Mutating a nanobody against a plasmid stabilization protein

The surface that the nanobody covered, on a plasmid stabilization protein from Methanomicrobia, combined strand and helix residues, with hydrophobic side chains lying among charged ones. The structures are models, and every effect on binding described here was calculated rather than measured.

Target sequence: MQSFHITFKSGVEKDLKKIAREFIPSLLEKAESLAKDPIPRDCVKISGAENYYRVRSGEYRIIYQVLRDEREVVIHYIRHRRVVYRHF

Starting nanobody: EVQLVESGGGLVQPGGSLRLSCAASGRTYRIPFMGWFRQAPGKGRELVASILGPEPKPYYPDSVEGRFTISRDNAKRMVYLQMNSLRAEDTAVYYCAALMVRSHDRMGLYWGQGTQVTVSS

Structure prediction before any mutation:
Amino acid sequence: MQSFHITFKSGVEKDLKKIAREFIPSLLEKAESLAKDPIPRDCVKISGAENYYRVRSGEYRIIYQVLRDEREVVIHYIRHRRVVYRHF
Amino acid sequence: EVQLVESGGGLVQPGGSLRLSCAASGRTYRIPFMGWFRQAPGKGRELVASILGPEPKPYYPDSVEGRFTISRDNAKRMVYLQMNSLRAEDTAVYYCAALMVRSHDRMGLYWGQGTQVTVSS
């Protein structure tokens, strides 16, 4: 089974500006790990949204979509856990 | 296809300096994030310098603050890491990484293959 490729929605740039710089490396590494395992044990499927999931990294959550036909994982948001509840 | 290629690594004595370069090839429009990472044997990859956005202050962890300087030349599509006052603990493979806009609604994260820096007597 081939790995998925990871892409980021352009809006993630705005999300990154709100994240303390020391956490960006771990967040990017967590996002990349989804290429080999897009639905890891620690992910949560998002109710009411088809093929959307979230994973945690520290105080942050990565919200992403798995597009199986395209073999693509699309990172939609990287948000603090409190902000995530307001939008999902 | 976008590629990042690092150069400038090598063997240097403690207290010495090196300048790493990272050349981007392929079609790119904007680079919202770029950084230099390093990985010593048996350790995880750590960020040593980054630029986020068009004109932000660079970020450096305490371990390299005052010794390393990241810069970029958008016209040449180059990113540099000036490393001064090098120490044995700076020995690692150094990678450049960039989050690049690929289309109007997508960005990709790209890594170079790495360049070895060895600080030894």

Residues are numbered sequentially along each chain, not by an antibody scheme. All mutations were in the nanobody, and each mutant was built on and compared with the running best, initially the starting design.

The first mutant had valine in place of Met107, a CDR3 residue that lay against the target's Phe8, Ser10, Val12 and Glu13 and shared a backbone hydrogen bond with Phe8. Computed binding went down sharply. The hydrogen bond survived, but all that packing vanished, probably because short, branched valine could not match methionine's reach.

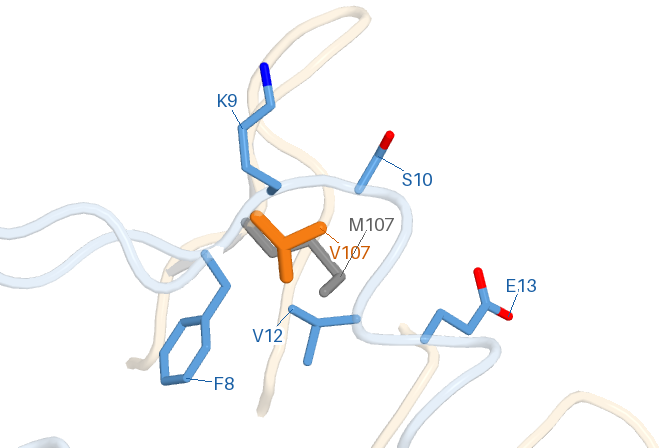
Valine in place of Met107 near the target's Phe8, Ser10, Val12 and Glu13, with the old side chain gray, the new one orange and target residues blue. Here and below, any dashes link polar atoms that lie close in one sampled model; the text counts only contacts that most of the models share.

Next came serine in place of Arg30 in CDR1 and phenylalanine in place of Asp105 in CDR3. The old residues formed salt bridges with the target's Glu13 and Lys9, respectively. This mutant underperformed in silico. Phe105 retained a backbone hydrogen bond to the target's Ser10, but both bridges were gone, and either mutation could have been responsible.

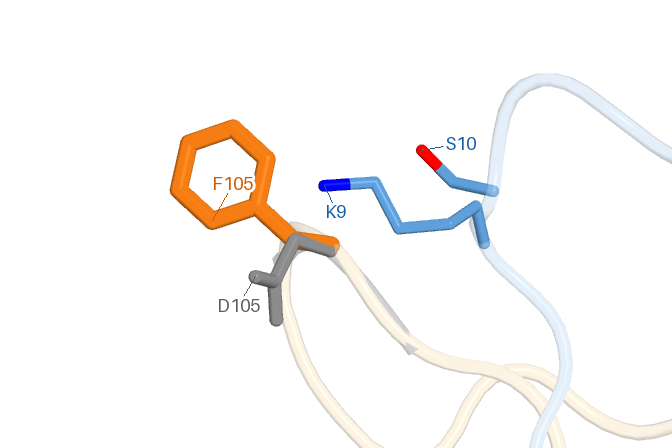
Phenylalanine in place of Asp105, with the target's Lys9 and Ser10.

Another mutant combined glutamate in place of Leu52 in CDR2 with aspartate in place of Leu109 in CDR3. Leu52 had touched the target's Leu16, Lys17 and Arg21, and Leu109 its Phe8, Leu28 and Glu32. The pair came out far behind in the prediction, and the complex could not be modelled reliably. Burying charges against partly hydrophobic surfaces was a plausible cause.

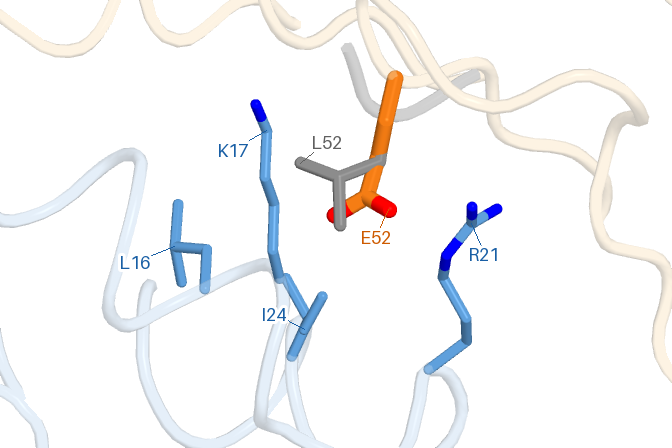
Glutamate in place of Leu52, overlaid on the earlier pose, with the target's Leu16, Lys17, Arg21 and Ile24.

Tyrosine in place of Phe33, a CDR1 residue resting on the target's Ile24 and Leu28, was tried with proline in place of Leu109. Together they were predicted to weaken binding greatly. Tyr33 held the same contacts, whereas Pro109 left the target's Leu28 and Glu32 and lay against its Ile6 and Phe8.

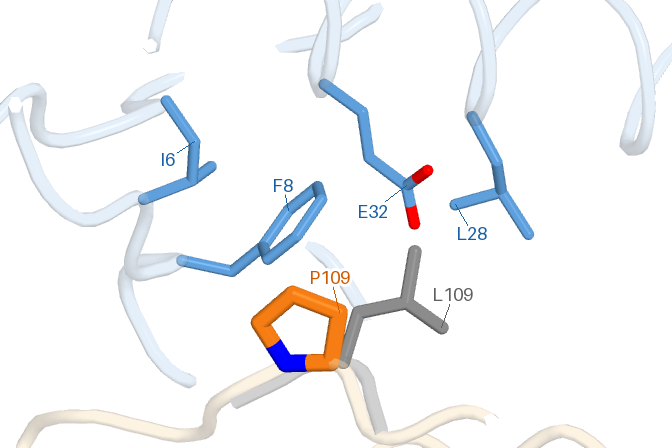
Proline in place of Leu109, with the target's Ile6, Phe8, Leu28 and Glu32.

Proline in place of Leu109 was then tested alone, at the same spot beside the target's Phe8, Leu28 and Glu32. Computed binding again went far down, so proline needed no help from Tyr33 to cause a large drop. It shifted as before, and the nanobody's Phe33 and Arg106 stopped packing against the target's Ile24 and Thr7, respectively. The rigid ring may have distorted CDR3.

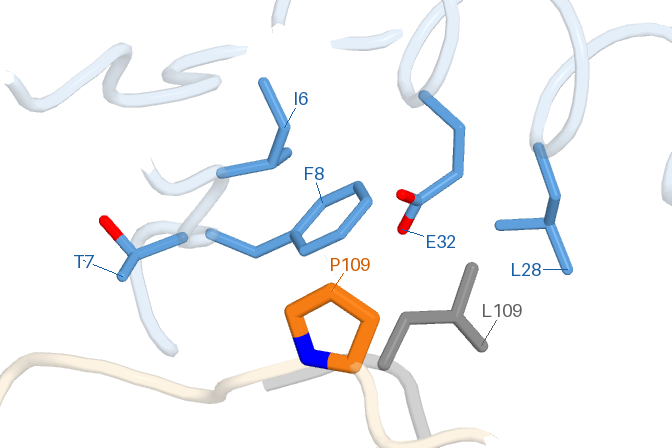
Proline in place of Leu109, with the target's Ile6, Thr7, Phe8, Leu28 and Glu32.

The next mutant carried tyrosine in place of Asp105, the partner of the target's Lys9, and tyrosine in place of Leu109, on the patch around its Leu28. The prediction was about level. Tyr105 lost the salt bridge but kept the backbone bond to the target's Ser10, which gained another hydrogen bond from the nanobody's His104. Tyr109 still covered the target's Leu28 and Glu32. Either both changes were mild or they offset each other.

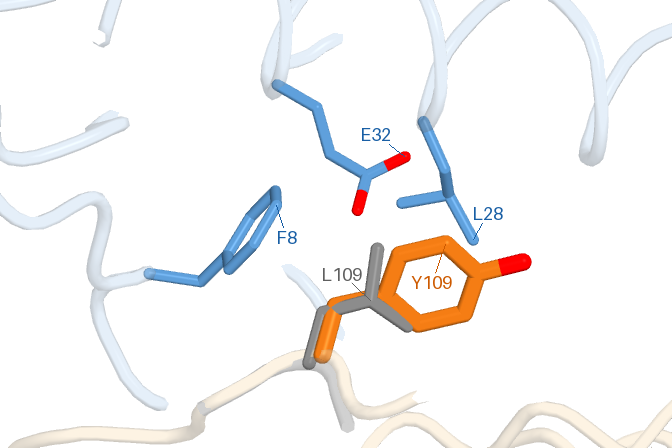
Tyrosine in place of Leu109, with the target's Phe8, Leu28 and Glu32.

Glycine in place of Pro32 removed a CDR1 side chain that leaned on the target's Glu13. Computed binding hardly moved. Glycine only grazed Glu13, suggesting that proline's contact had contributed little.

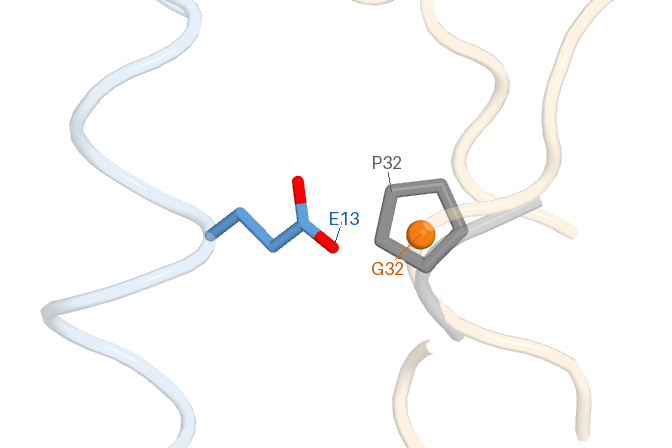
Glycine in place of Pro32, with the target's Glu13.

Glutamine in place of Arg30 altered the residue paired with the target's Glu13. The mutant performed much like the running best in silico. Gln30 made no lasting contact, so that salt bridge seemed dispensable, although a new one between the nanobody's Arg45 and the target's Glu29 may have compensated.

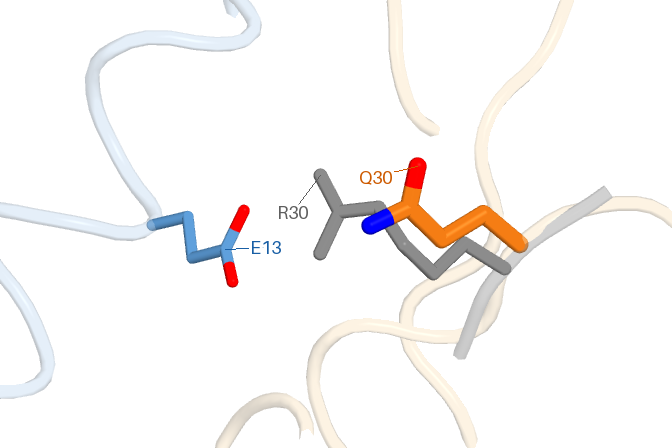
Glutamine in place of Arg30, with the target's Glu13.

Valine in place of Pro32 returned to the other CDR1 contact with the target's Glu13. This was expected to enhance affinity, and the mutant became the running best. Valine also rested on Glu13, and the bridge from the nanobody's Arg45 to the target's Glu29 appeared. That bridge had brought no net gain in the previous mutant, so a snugger fit by valine was a possible, unproven explanation.

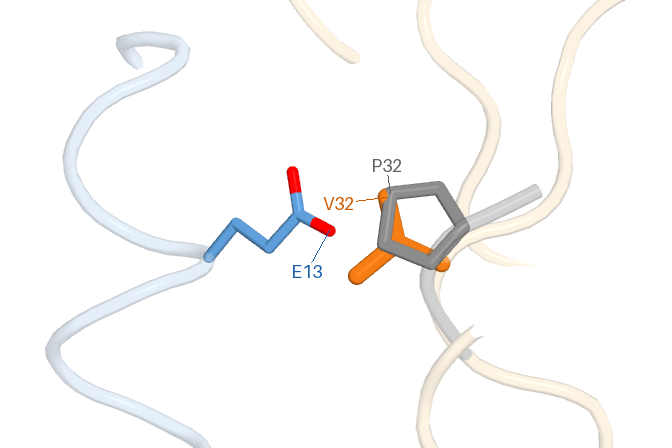
Valine in place of Pro32, with the target's Glu13.

With Val32 carried forward, glutamate in place of Pro58 in CDR2 was paired with lysine in place of Arg106 in CDR3. Pro58 had only brushed the target's Arg21, while Arg106 hydrogen-bonded to its Thr7, packed against Thr7 and Val74, and formed a salt bridge with Glu72. The mutant came out behind in the prediction. Glu58 found no stable partner, and Lys106 kept only the bridge. Arginine's broad, flat tip probably suited these strands better, though the mutations were not separated.

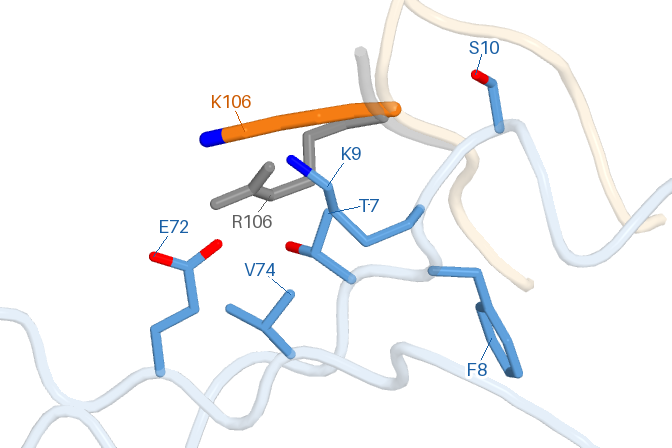
Lysine in place of Arg106, with the target's Thr7, Lys9, Glu72 and Val74.

Aspartate in place of Glu55 shortened a CDR2 side chain that had no consistent target contact. Predicted affinity was essentially unchanged, and the mutation was not kept. Asp55 did form a salt bridge with the target's Arg21, but exposed ion pairs often gain little over contact with water.

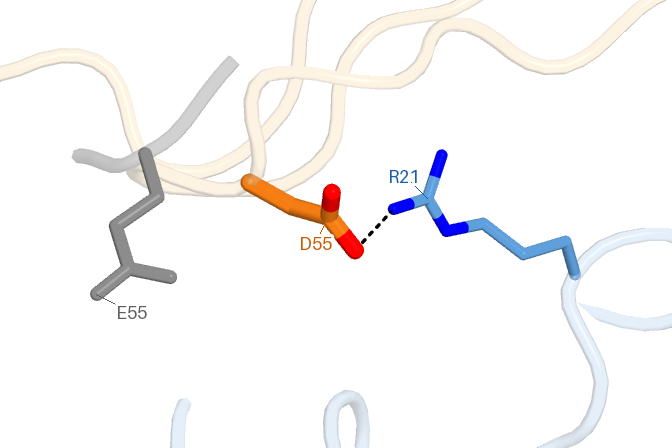
Aspartate in place of Glu55, with the target's Arg21.

Lysine in place of Ser50 changed a CDR2 residue that just reached the target's Arg21. It was predicted to weaken binding severely. Lysine also made only marginal contact, so the contacts did not explain the drop. Crowding or repulsion from Arg21 may have contributed.

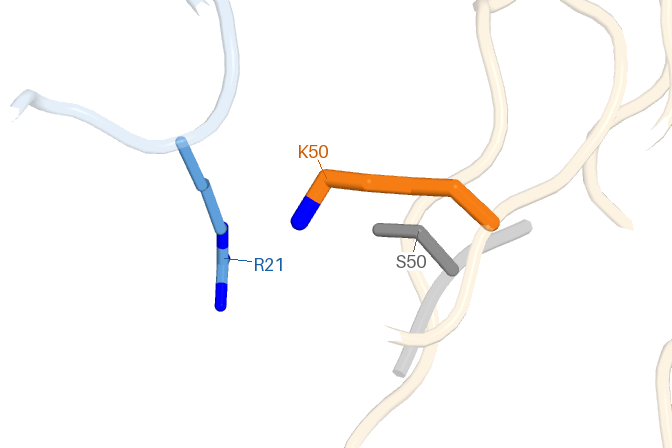
Lysine in place of Ser50, with the target's Arg21.

Tyrosine in place of Val101 and lysine in place of Gly108 changed two CDR3 residues, neither in regular contact with the target. Computed binding went up, and both joined Val32 in the running best. Tyr101 packed against the target's Ser10 and Glu13 and hydrogen-bonded to Glu13, while Lys108 merely skimmed its Ile6 and Phe8. Some other contacts were lost, including the Arg45 bridge. Tyrosine looked the likelier contributor, but neither mutation was tested alone.

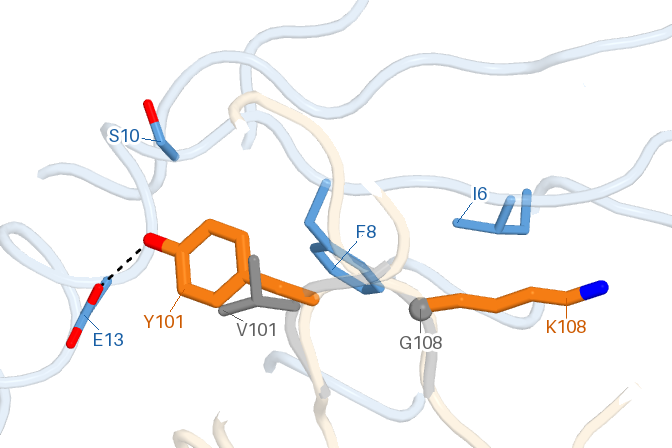
Tyrosine in place of Val101 and lysine in place of Gly108, with the target's Ile6, Phe8, Ser10 and Glu13.

Methionine in place of Leu109 followed, at a position that now packed only against the target's Glu32. The prediction was a near tie. Methionine reached the target's Leu28 as well, consistent with this site accepting several large, mostly nonpolar side chains.

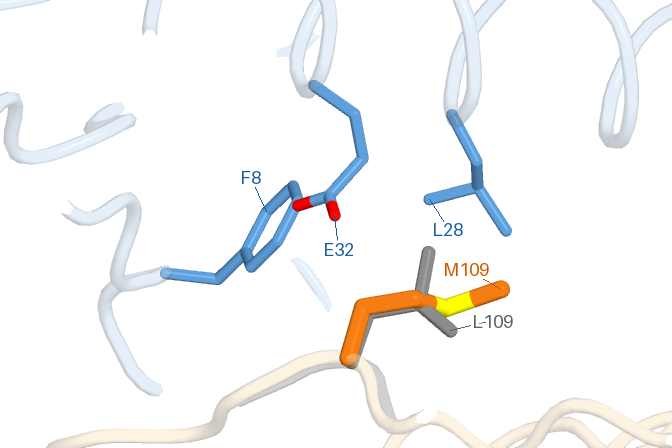
Methionine in place of Leu109, with the target's Phe8, Leu28 and Glu32.

Glutamate in place of Lys57 reversed the charge of a CDR2 residue joined to the target's Arg21 by a backbone hydrogen bond. Computed binding stayed about the same. The bond persisted, presumably because it did not depend on the side chain.

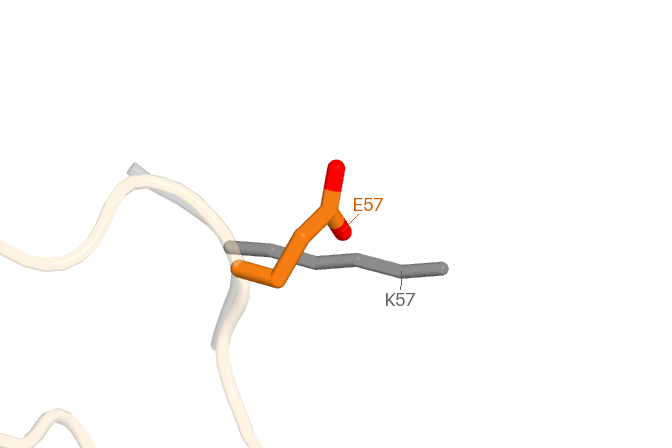
Glutamate in place of Lys57, with no target residue near enough to be drawn.

Threonine in place of Leu52 came with serine in place of Leu109. The first leucine now touched the target's Leu16, Arg21 and Ile24, and the second its Glu32. The mutant underperformed badly in silico. Thr52 hydrogen-bonded to Arg21 and Ser109 to Glu32, but the packing against Leu16, Ile24 and Glu32 was lost. The new polar bonds apparently could not make up for it, though each mutation's share was unknown.

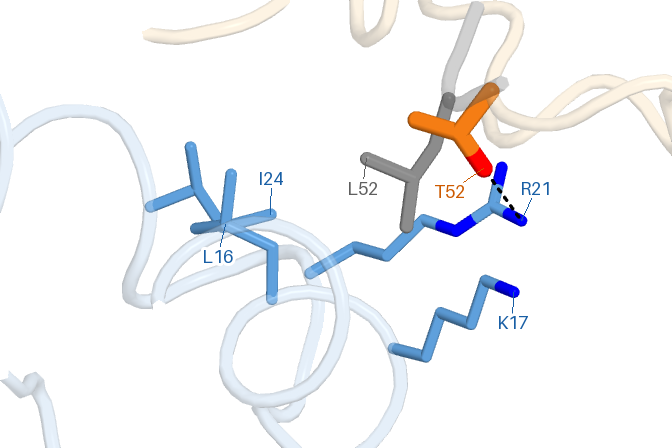
Threonine in place of Leu52, with the target's Leu16, Lys17, Arg21 and Ile24.

Glutamine in place of Tyr59 replaced a CDR2 ring lying against the target's Arg21 and Glu22. This was expected to reduce affinity. Glutamine touched only Arg21, suggesting that the ring's breadth was needed to cover both.

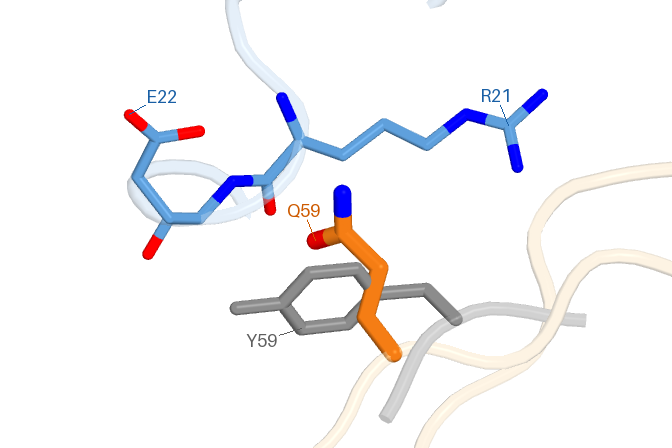
Glutamine in place of Tyr59, with the target's Arg21 and Glu22.

Glycine in place of Ser50 removed the small side chain at the edge of the target's Arg21. Computed binding went down. Only that faint contact was lost at this position, which hardly explained the result. Since lysine had also fallen behind, serine may have helped hold CDR2 in shape.

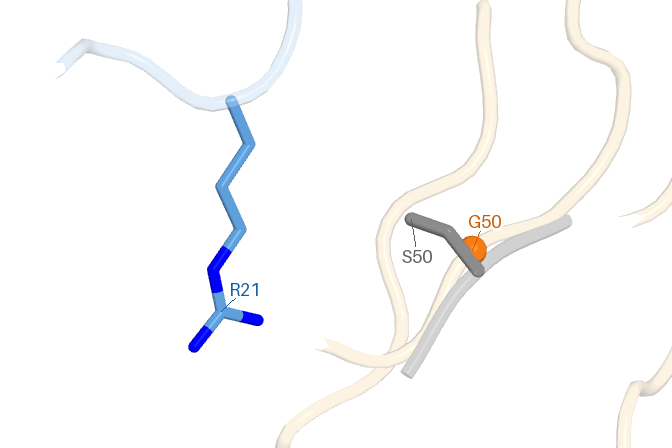
Glycine in place of Ser50, with the target's Arg21.

The best design overall had valine in place of Pro32, tyrosine in place of Val101 and lysine in place of Gly108. It came out far ahead of the start in the prediction, with a confidently modelled interface.

Final nanobody: EVQLVESGGGLVQPGGSLRLSCAASGRTYRIVFMGWFRQAPGKGRELVASILGPEPKPYYPDSVEGRFTISRDNAKRMVYLQMNSLRAEDTAVYYCAALMYRSHDRMKLYWGQGTQVTVSS

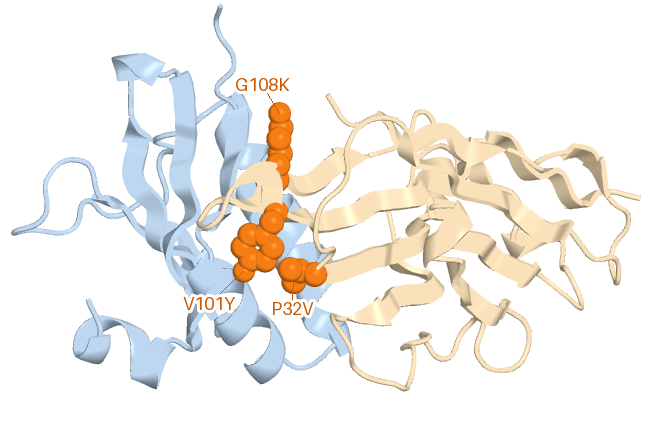
The whole final complex, with the target pale blue, the nanobody pale orange and side chains that differ from the start as orange spheres.

Overall, the predictions favored broad side-chain packing against this target. In CDR3, that meant long, flexible Met107 across the target's Phe8, Val12 and Glu13, a large, mostly nonpolar residue at 109, and probably Arg106 over the target's Thr7, Glu72 and Val74. Around the target's Glu13, they favored Val32, along with Tyr101 as tested with Lys108. Around its Arg21, they favored aromatic Tyr59, small Ser50 and probably hydrophobic Leu52. Charges at nanobody positions 30, 55 and 57 appeared to matter less. The changes to avoid were valine at 107, proline at 109, glutamine at 59, lysine or glycine at 50, and acidic or small polar residues at 52 and 109 together.